The target is a DUF7674 domain-containing protein from Rhodopirellula.

Target sequence: MLERFPDLAAEFEGESAKMRVHIAFSRFYHATQNAIDDGDNELVKAYFQMADRLLANAHPEMRSLFHVVFVEHLKFDDGRKSRSWALGQLSARLRNEFASSLGCSEEVRAKLD

Starting minibinder sequence: SPPKKLKEFFKSLASALASDEGVSPEVSKELKKMAKELIKAVEAGDILEAADIANDMMNLIFN

Modelled complex:
């Protein structure tokens, strides 16, 4: 429950819209990571193209949300061939965004150059 | 044609962005119109246009 009564409905509704986008981005992350882990190369390429497009044109608040919900959760670091291949498929924009994220280990960062 | 899971993602995103919550009636009407165009683009296989419409919708909400 919000702490202020006068604007409660408007603030709550705005937060609800952000929550719905958050859920959509979370589902997109899981679909993407599943495709990576399954080695579905065509699907990974399609998802990375989409993530790149969303990131390229994102408003700052949406970019920040996409970063914390999608980008920083990507996993590339267990030696799995599908994950190593997917790491190499990141666009320049996605690579830079991931490299600056809390999800990028030092080991993976070194592979990105 | 676009992968099934990508179509599902866009339909879910369009629904989330076309919510009446947190926006004026005029913005809600425009978002619903844009959501229809987004879904049309997805069904036509134009996933880049779908992403552009989604970004436009998000810019309208978070402006």
């Amino acid at each position: 429950m919000l702490e202020r009564f006068p604007d409660l409905a408007a603030e709550f509704e705005g937060e609800s819209a952000k929550m719905r986008v958050h859920i959509a981005f979370s589902r997109f992350y899981h679909a993407t990571q599943n495709a990576i882990d399954d080695g579905d190369n065509e699907l990974v390429k399609a998802y990375f193209q989409m993530a790149d497009r969303l990131l390229a044109n994102a408003h700052p608040e949406m970019r920040s949300l996409f970063h914390v919900v999608f980008v920083e959760h990507l996993k590339f670091d267990d030696g799995r061939k599908s994950r190593s291949w997917a790491l190499g498929q990141l666009s320049a924009r996605l690579r830079n965004e991931f490299a600056s994220s809390l999800g990028c280990s030092e080991e993976v960062r070194a592979k990105l150059d | 044609s676009p992968p099934k899971k990508l179509k599902e993602f866009f339909k879910s995103l369009a629904s989330a962005l076309a919510s009446d919550e947190g926006v004026s009636p005029e913005v809600s009407k425009e978002l619903k119109k844009m959501a229809k165009e987004l879904i049309k683009a997805v069904e036509a296989g134009d996933i880049l246009e779908a992403a552009d419409i989604a970004n436009d919708m998000m810019n309208l909400i978070f402006n």

All structures and outcomes here come from computational prediction and assessment of the interface, not from measurement.

The first candidate combines the binder substitutions F10D and E21D, and the model predicts severely impaired binding. In the starting design, which is the initial reference, F10 on helix 1 packs against target M50 and the loop residue E21 lies against target E13. The candidate has no reliable pose. A charge beside methionine may be costly, but the two substitutions cannot be separated here.

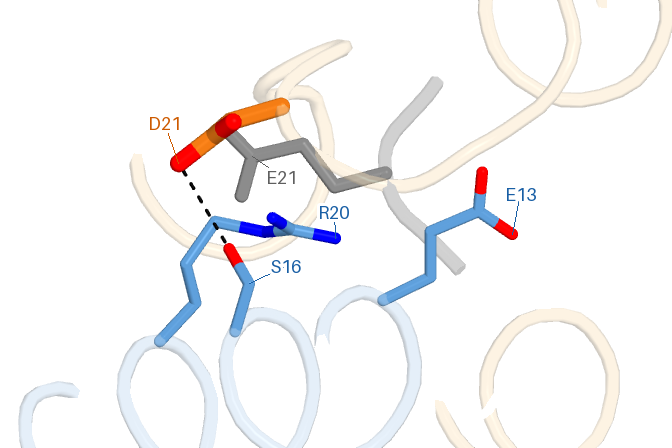
E21D near target E13, S16 and R20, with the old side chain in gray, the new one in orange and target residues in blue. The close-ups each come from a single predicted structure, whose polar contacts are dashed; the text follows the consensus of the predictions, so the two can differ.

Pairing E21K with G22H brings a probable large impairment. Both loop positions originally lie by target E13, the glycine only grazing it, and the candidate cannot be placed with confidence. Charge reversal or the loss of glycine's backbone freedom could be responsible.

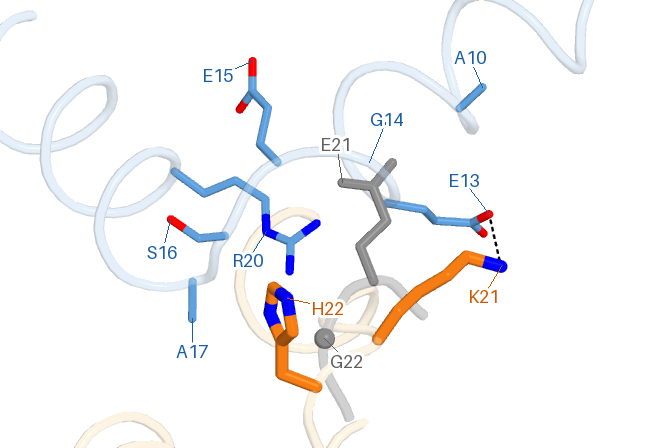
E21K and G22H near target E13, S16, A17 and R20.

In the F10V and V27D candidate, the predicted interaction is strengthened. The smaller valine only brushes target M50, while position 27 on helix 2 makes no steady contact before or after. Binder S19 gains a hydrogen bond to target R20. Neither substitution can be credited alone, but the aromatic ring at position 10 appears dispensable. This candidate becomes the reference.

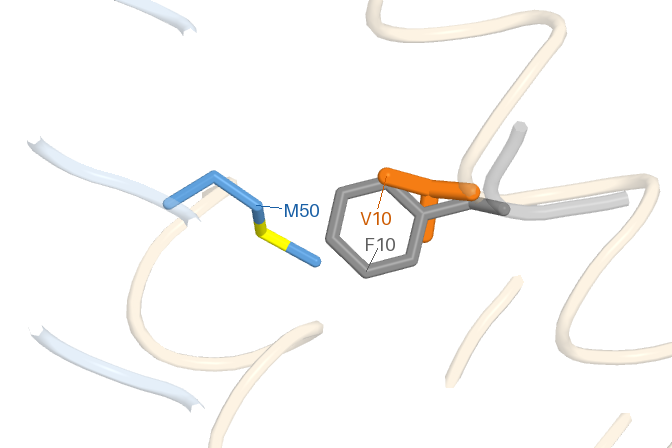
F10V beside target M50.

E21S amounts to a neutral change in predicted binding. Serine gives up a salt bridge and a backbone hydrogen bond with target R20 and instead hydrogen-bonds to target E13. Binder F9 also packs more widely, while binder M58 leaves target F25. These gains and losses may cancel, and the reference stands.

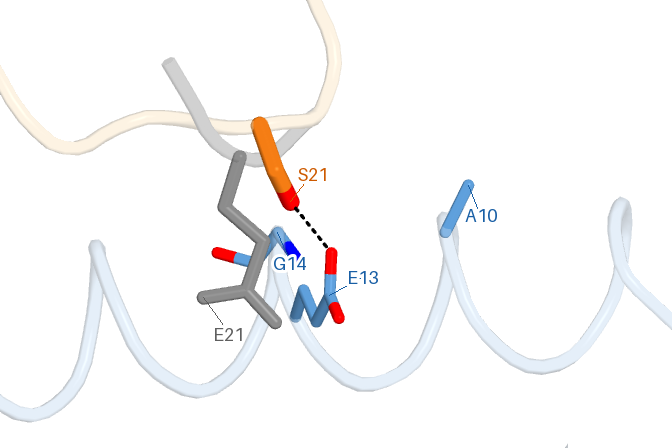
E21S near target A10, E13 and G14, with the old binder overlaid on the new pose.

For P3D with L17V, the model indicates impaired binding. P3, ahead of helix 1, packs against target L43 and A46, a contact that aspartate does not keep. Position 17 skims target V21 as either leucine or valine. The lost nonpolar contact is the more visible explanation, though it is not isolated.

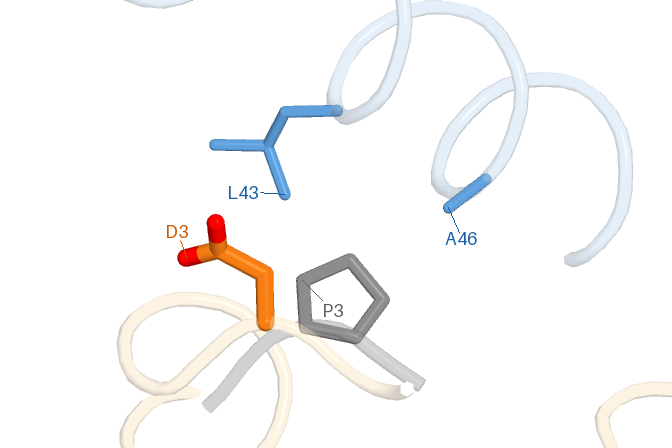
P3D beside target L43 and A46.

K7S with N59F yields a probable improvement. Position 7 has no steady target contact in either form. On helix 3, N59 scarcely reaches target H59, whereas phenylalanine packs against both A58 and H59 of that target loop. Binder I47 also gains target A46. The ring plausibly helps by covering more of the loop, and both substitutions enter the reference.

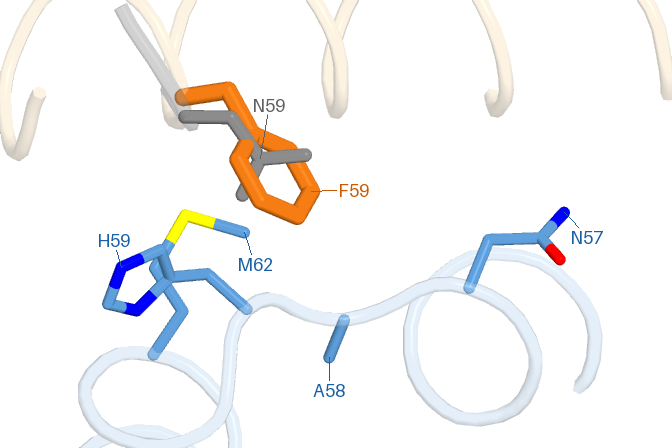
N59F with target N57, A58, H59 and M62.

With G22K and F59Y, the modelled interaction is weakened. Tyrosine keeps the ring packing and adds a hydrogen bond to the backbone of target A58, but lysine loses glycine's light contacts around target E13 to R20. The pose shifts, and binder E21 loses its backbone hydrogen bond to target R20. A disturbed binder loop may outweigh the new bond.

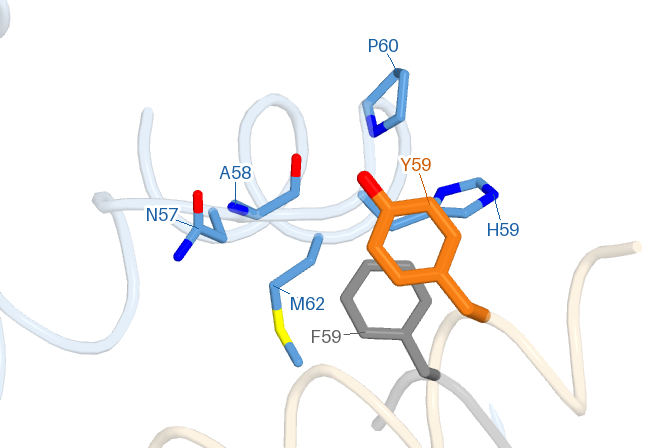
F59Y with target N57, A58, H59, P60 and M62.

E21D alone is computed to be a neutral change, so the reference is retained. A backbone hydrogen bond to target R20 gives way to a hydrogen bond with target S16. This tolerance suggests that F10D drove the first candidate's loss, although the background has since changed.

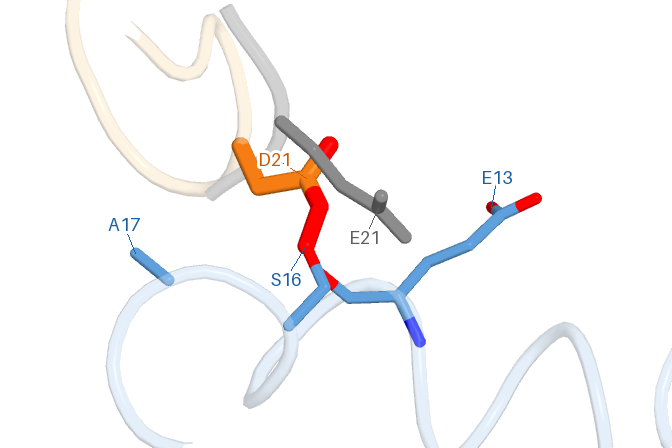
E21D near target E13, S16 and A17, with the old binder overlaid on the new pose.

The model gives L6K with N55D greatly impaired binding. Lysine loses the packing of L6 against target Y47. N55, which lay against target L54 and N57 and hydrogen-bonded to the L54 backbone, becomes an aspartate paired with target R20 in a different pose. That salt bridge apparently cannot replace the two original anchors.

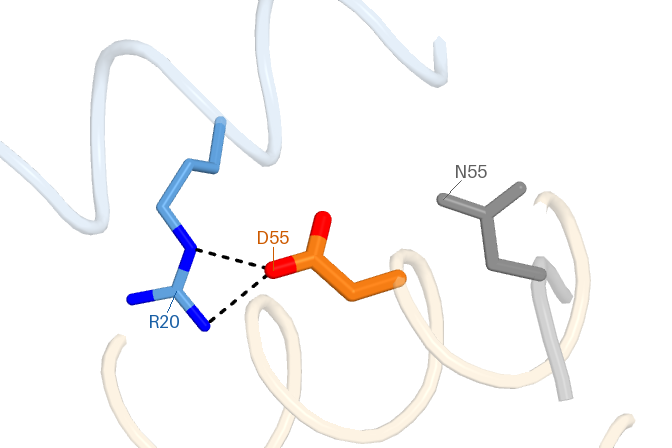
N55D and target R20, with the old binder overlaid on the new pose.

L48M with F62Y is a probable impairment. Methionine preserves leucine's packing against target Q49 and R53. Tyrosine keeps most of the partners of F62 but loses target V21, and binder I47 loses target A46. The hydroxyl may suit this partly nonpolar site poorly, though either substitution could contribute.

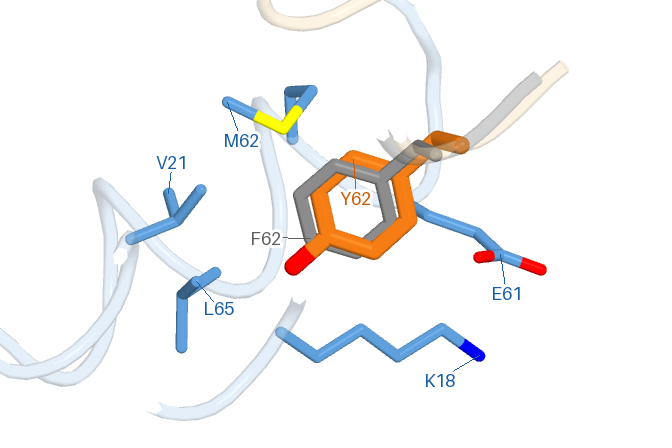
F62Y among target K18, V21, E61, M62 and L65.

In the A51E candidate, the predicted interaction is drastically weakened. A51 on helix 3 nestles against target M50, R53 and L54, and with glutamate no dependable pose emerges. Despite the nearby arginine, the site seems unable to take a larger, charged side chain.

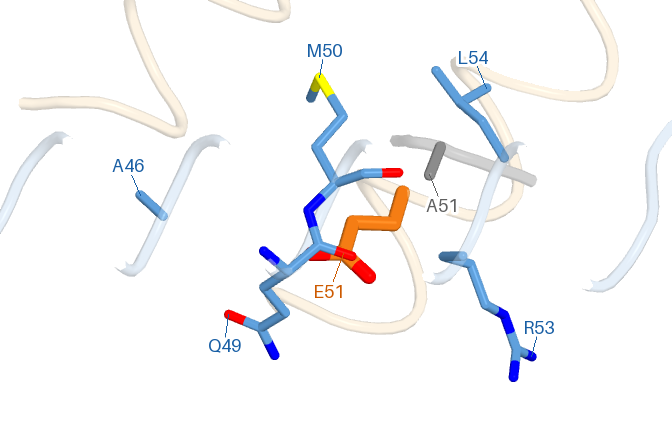
A51E near target M50, R53 and L54, with the variant overlaid on the earlier design's pose.

K5R with L6M comes out as a neutral change in the prediction and is not carried forward. Arginine still packs against target L43 and adds a salt bridge to target D40. Methionine keeps target Y47 and reaches target M50, while binder P3 loses target L43. A flexible hydrophobic residue thus seems acceptable at position 6.

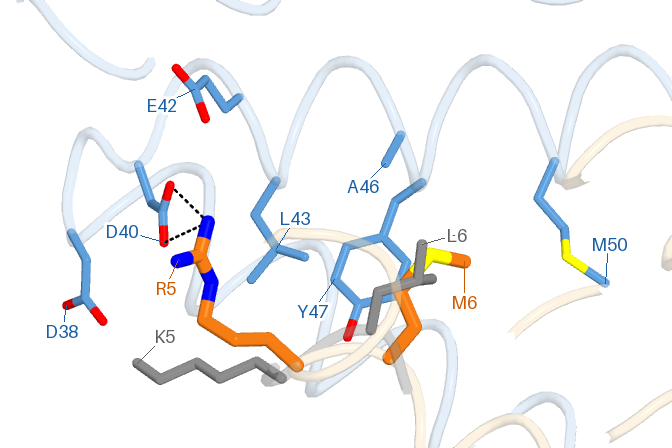
K5R and L6M near target D40, L43, Y47 and M50.

For A51L, the model reports severely impaired binding. Alanine's fit against target M50, R53 and L54 again gives way to an uncertain pose. Since both a charged and a hydrophobic replacement fare badly, size is the likely constraint.

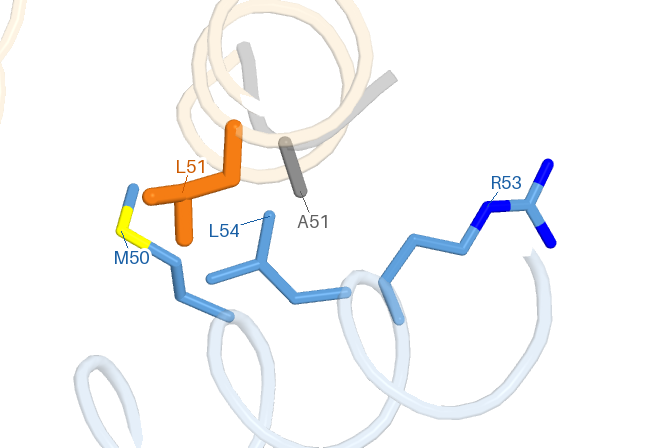
A51L near target M50, R53 and L54, with the variant overlaid on the earlier design's pose.

L6Y with L31D produces a probable large impairment. Tyrosine extends the packing from target Y47 to A46 and M50. On helix 2, aspartate forms a salt bridge with target R20, which leucine only grazed, but binder A16 and E21 lose their backbone hydrogen bonds to that arginine. The aspartate may divert R20 or destabilize the binder's core, and the added contacts do not compensate.

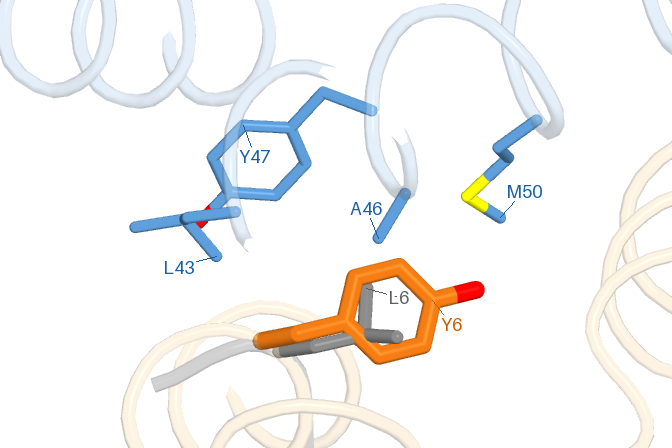
L6Y with target L43, A46, Y47 and M50.

With I61K, the modelled interaction is greatly strengthened. I61 on helix 3 packs against target A17 and V21, whereas lysine only skims A17. The pose shifts: binder K5 moves from target L43 to A31, binder L6 gains target M50, and binder F9 gains target A24, while some contacts with target R20 are lost. The benefit may come from this reseating of helix 1, since lysine itself adds no contact. This candidate becomes the reference.

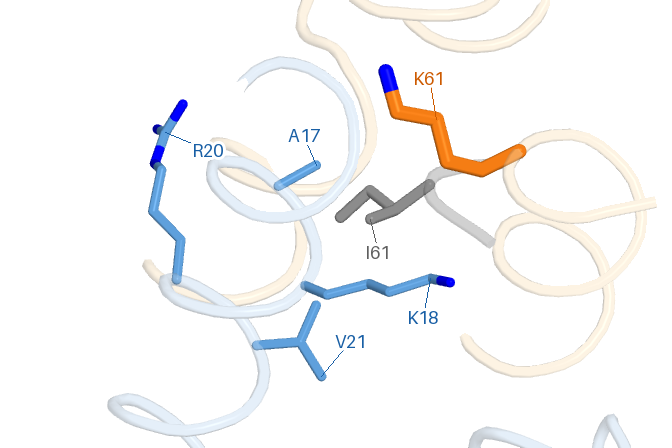
I61K near target A17, K18, R20 and V21.

S19D with F59Y is predicted to be a neutral change, leaving the reference in place. Aspartate turns a faint loop contact into a salt bridge with target R20. Tyrosine retains the ring packing and again hydrogen-bonds to the backbone of target A58, while binder F62 loses target V21. The extra polar bonds may merely repay the cost of shedding water.

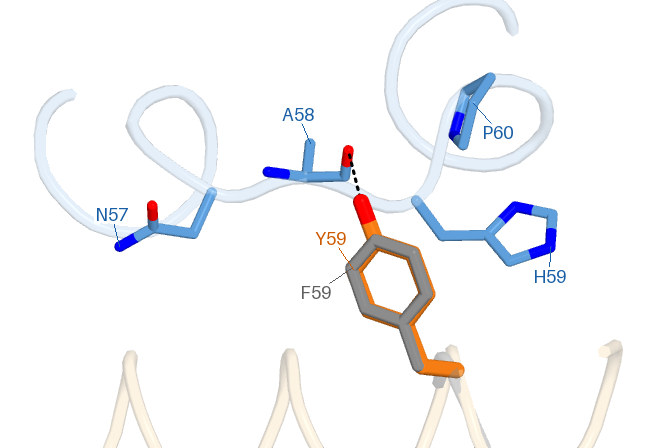
F59Y with target N57, A58, H59 and P60.

The model assigns L17P severely impaired binding. L17 packs against target V21, and the proline candidate has no trustworthy pose. Proline lacks a backbone amide hydrogen and probably distorts the end of helix 1.

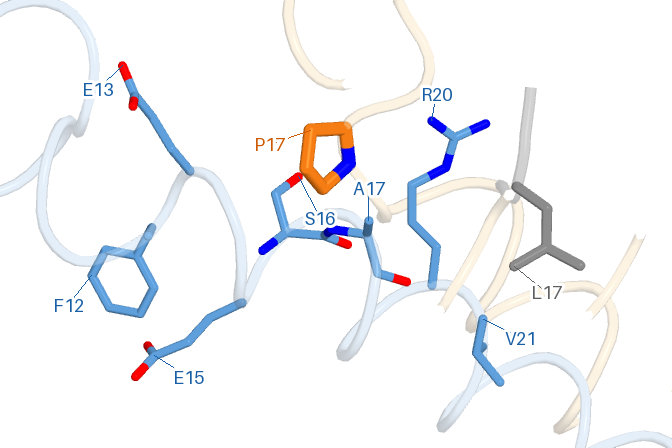
L17P near target A17, R20 and V21, with the variant overlaid on the earlier design's pose.

F9L with N55M is a probable large impairment. In the reference, F9 fills a hydrophobic patch formed by target A24, F25, F28, M50 and L54, and N55 hydrogen-bonds to the backbone of target R53 and L54. The candidate's placement is unresolved. Leucine may underfill the patch and methionine cannot make those side-chain bonds, so either could be responsible.

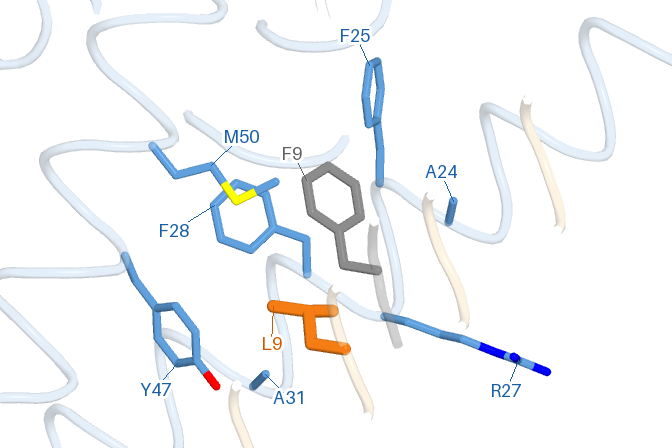
F9L near target A24, F25, F28 and M50.

In the F59T and F62H candidate, the predicted interaction is weakened. Threonine only brushes target H59, giving up the ring's packing on target A58 to P60. Histidine hydrogen-bonds to target E61 but loses target A17, K18, V21 and M62. The polar bond seems a poor exchange for this nonpolar coverage.

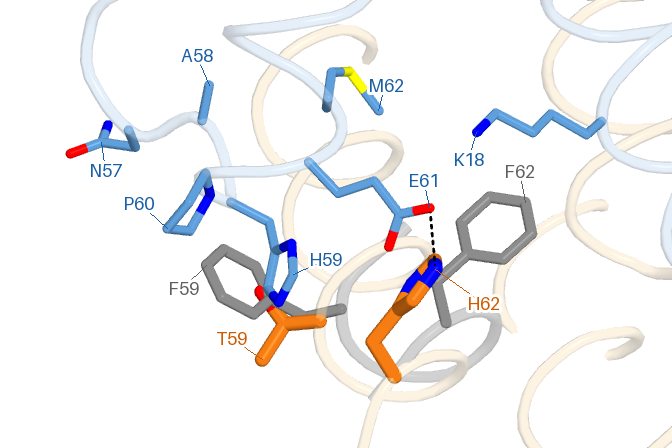
F59T and F62H near target K18, A58, H59, E61 and M62.

The best design overall carries K7S, F10V, V27D, N59F and I61K. Its interface is modelled with confidence, and its predicted binding is far better than that of the starting design.

Final sequence: SPPKKLSEFVKSLASALASDEGVSPEDSKELKKMAKELIKAVEAGDILEAADIANDMMFLKFN

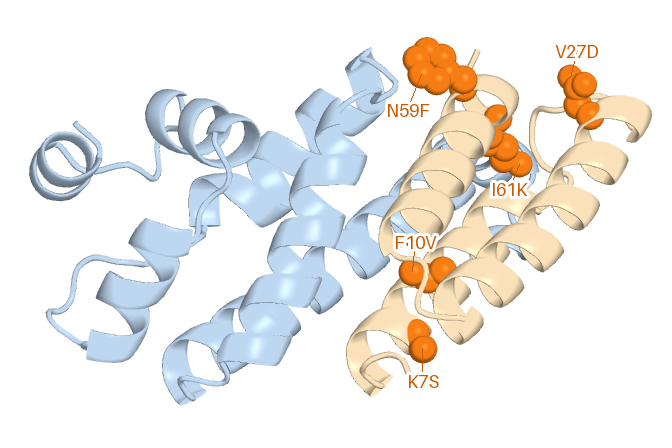
The final complex, with the target in pale blue, the binder in pale orange and side chains that differ from the start as orange spheres.

For this target, the predictions favor a largely hydrophobic face on binder helices 1 and 3. On helix 1, F9 occupies the patch around target F25, F28 and M50, supported by L13, L17 and a leucine or methionine at position 6 against target Y47. P3 covers target L43 just ahead of the helix. On helix 3, position 51 needs to stay as small as alanine, flanked by I47 and L48. D52 pairs with target R53, and N55 bonds to the backbone of target R53 and L54. M58, an aromatic ring at 59 and phenylalanine at 62 cover the region around target H59 and M62, while lysine is preferred to isoleucine at 61.

The predictions disfavor bulk at binder position 51 and proline at 17. With less certainty, because the substitutions came in pairs, they also disfavor charge at 3, 6, 10 and 31 and replacement of F9, G22, N55 or F62. Position 21 tolerates serine or aspartate, and no candidate that adds a peripheral salt bridge through a substituted residue improves predicted binding.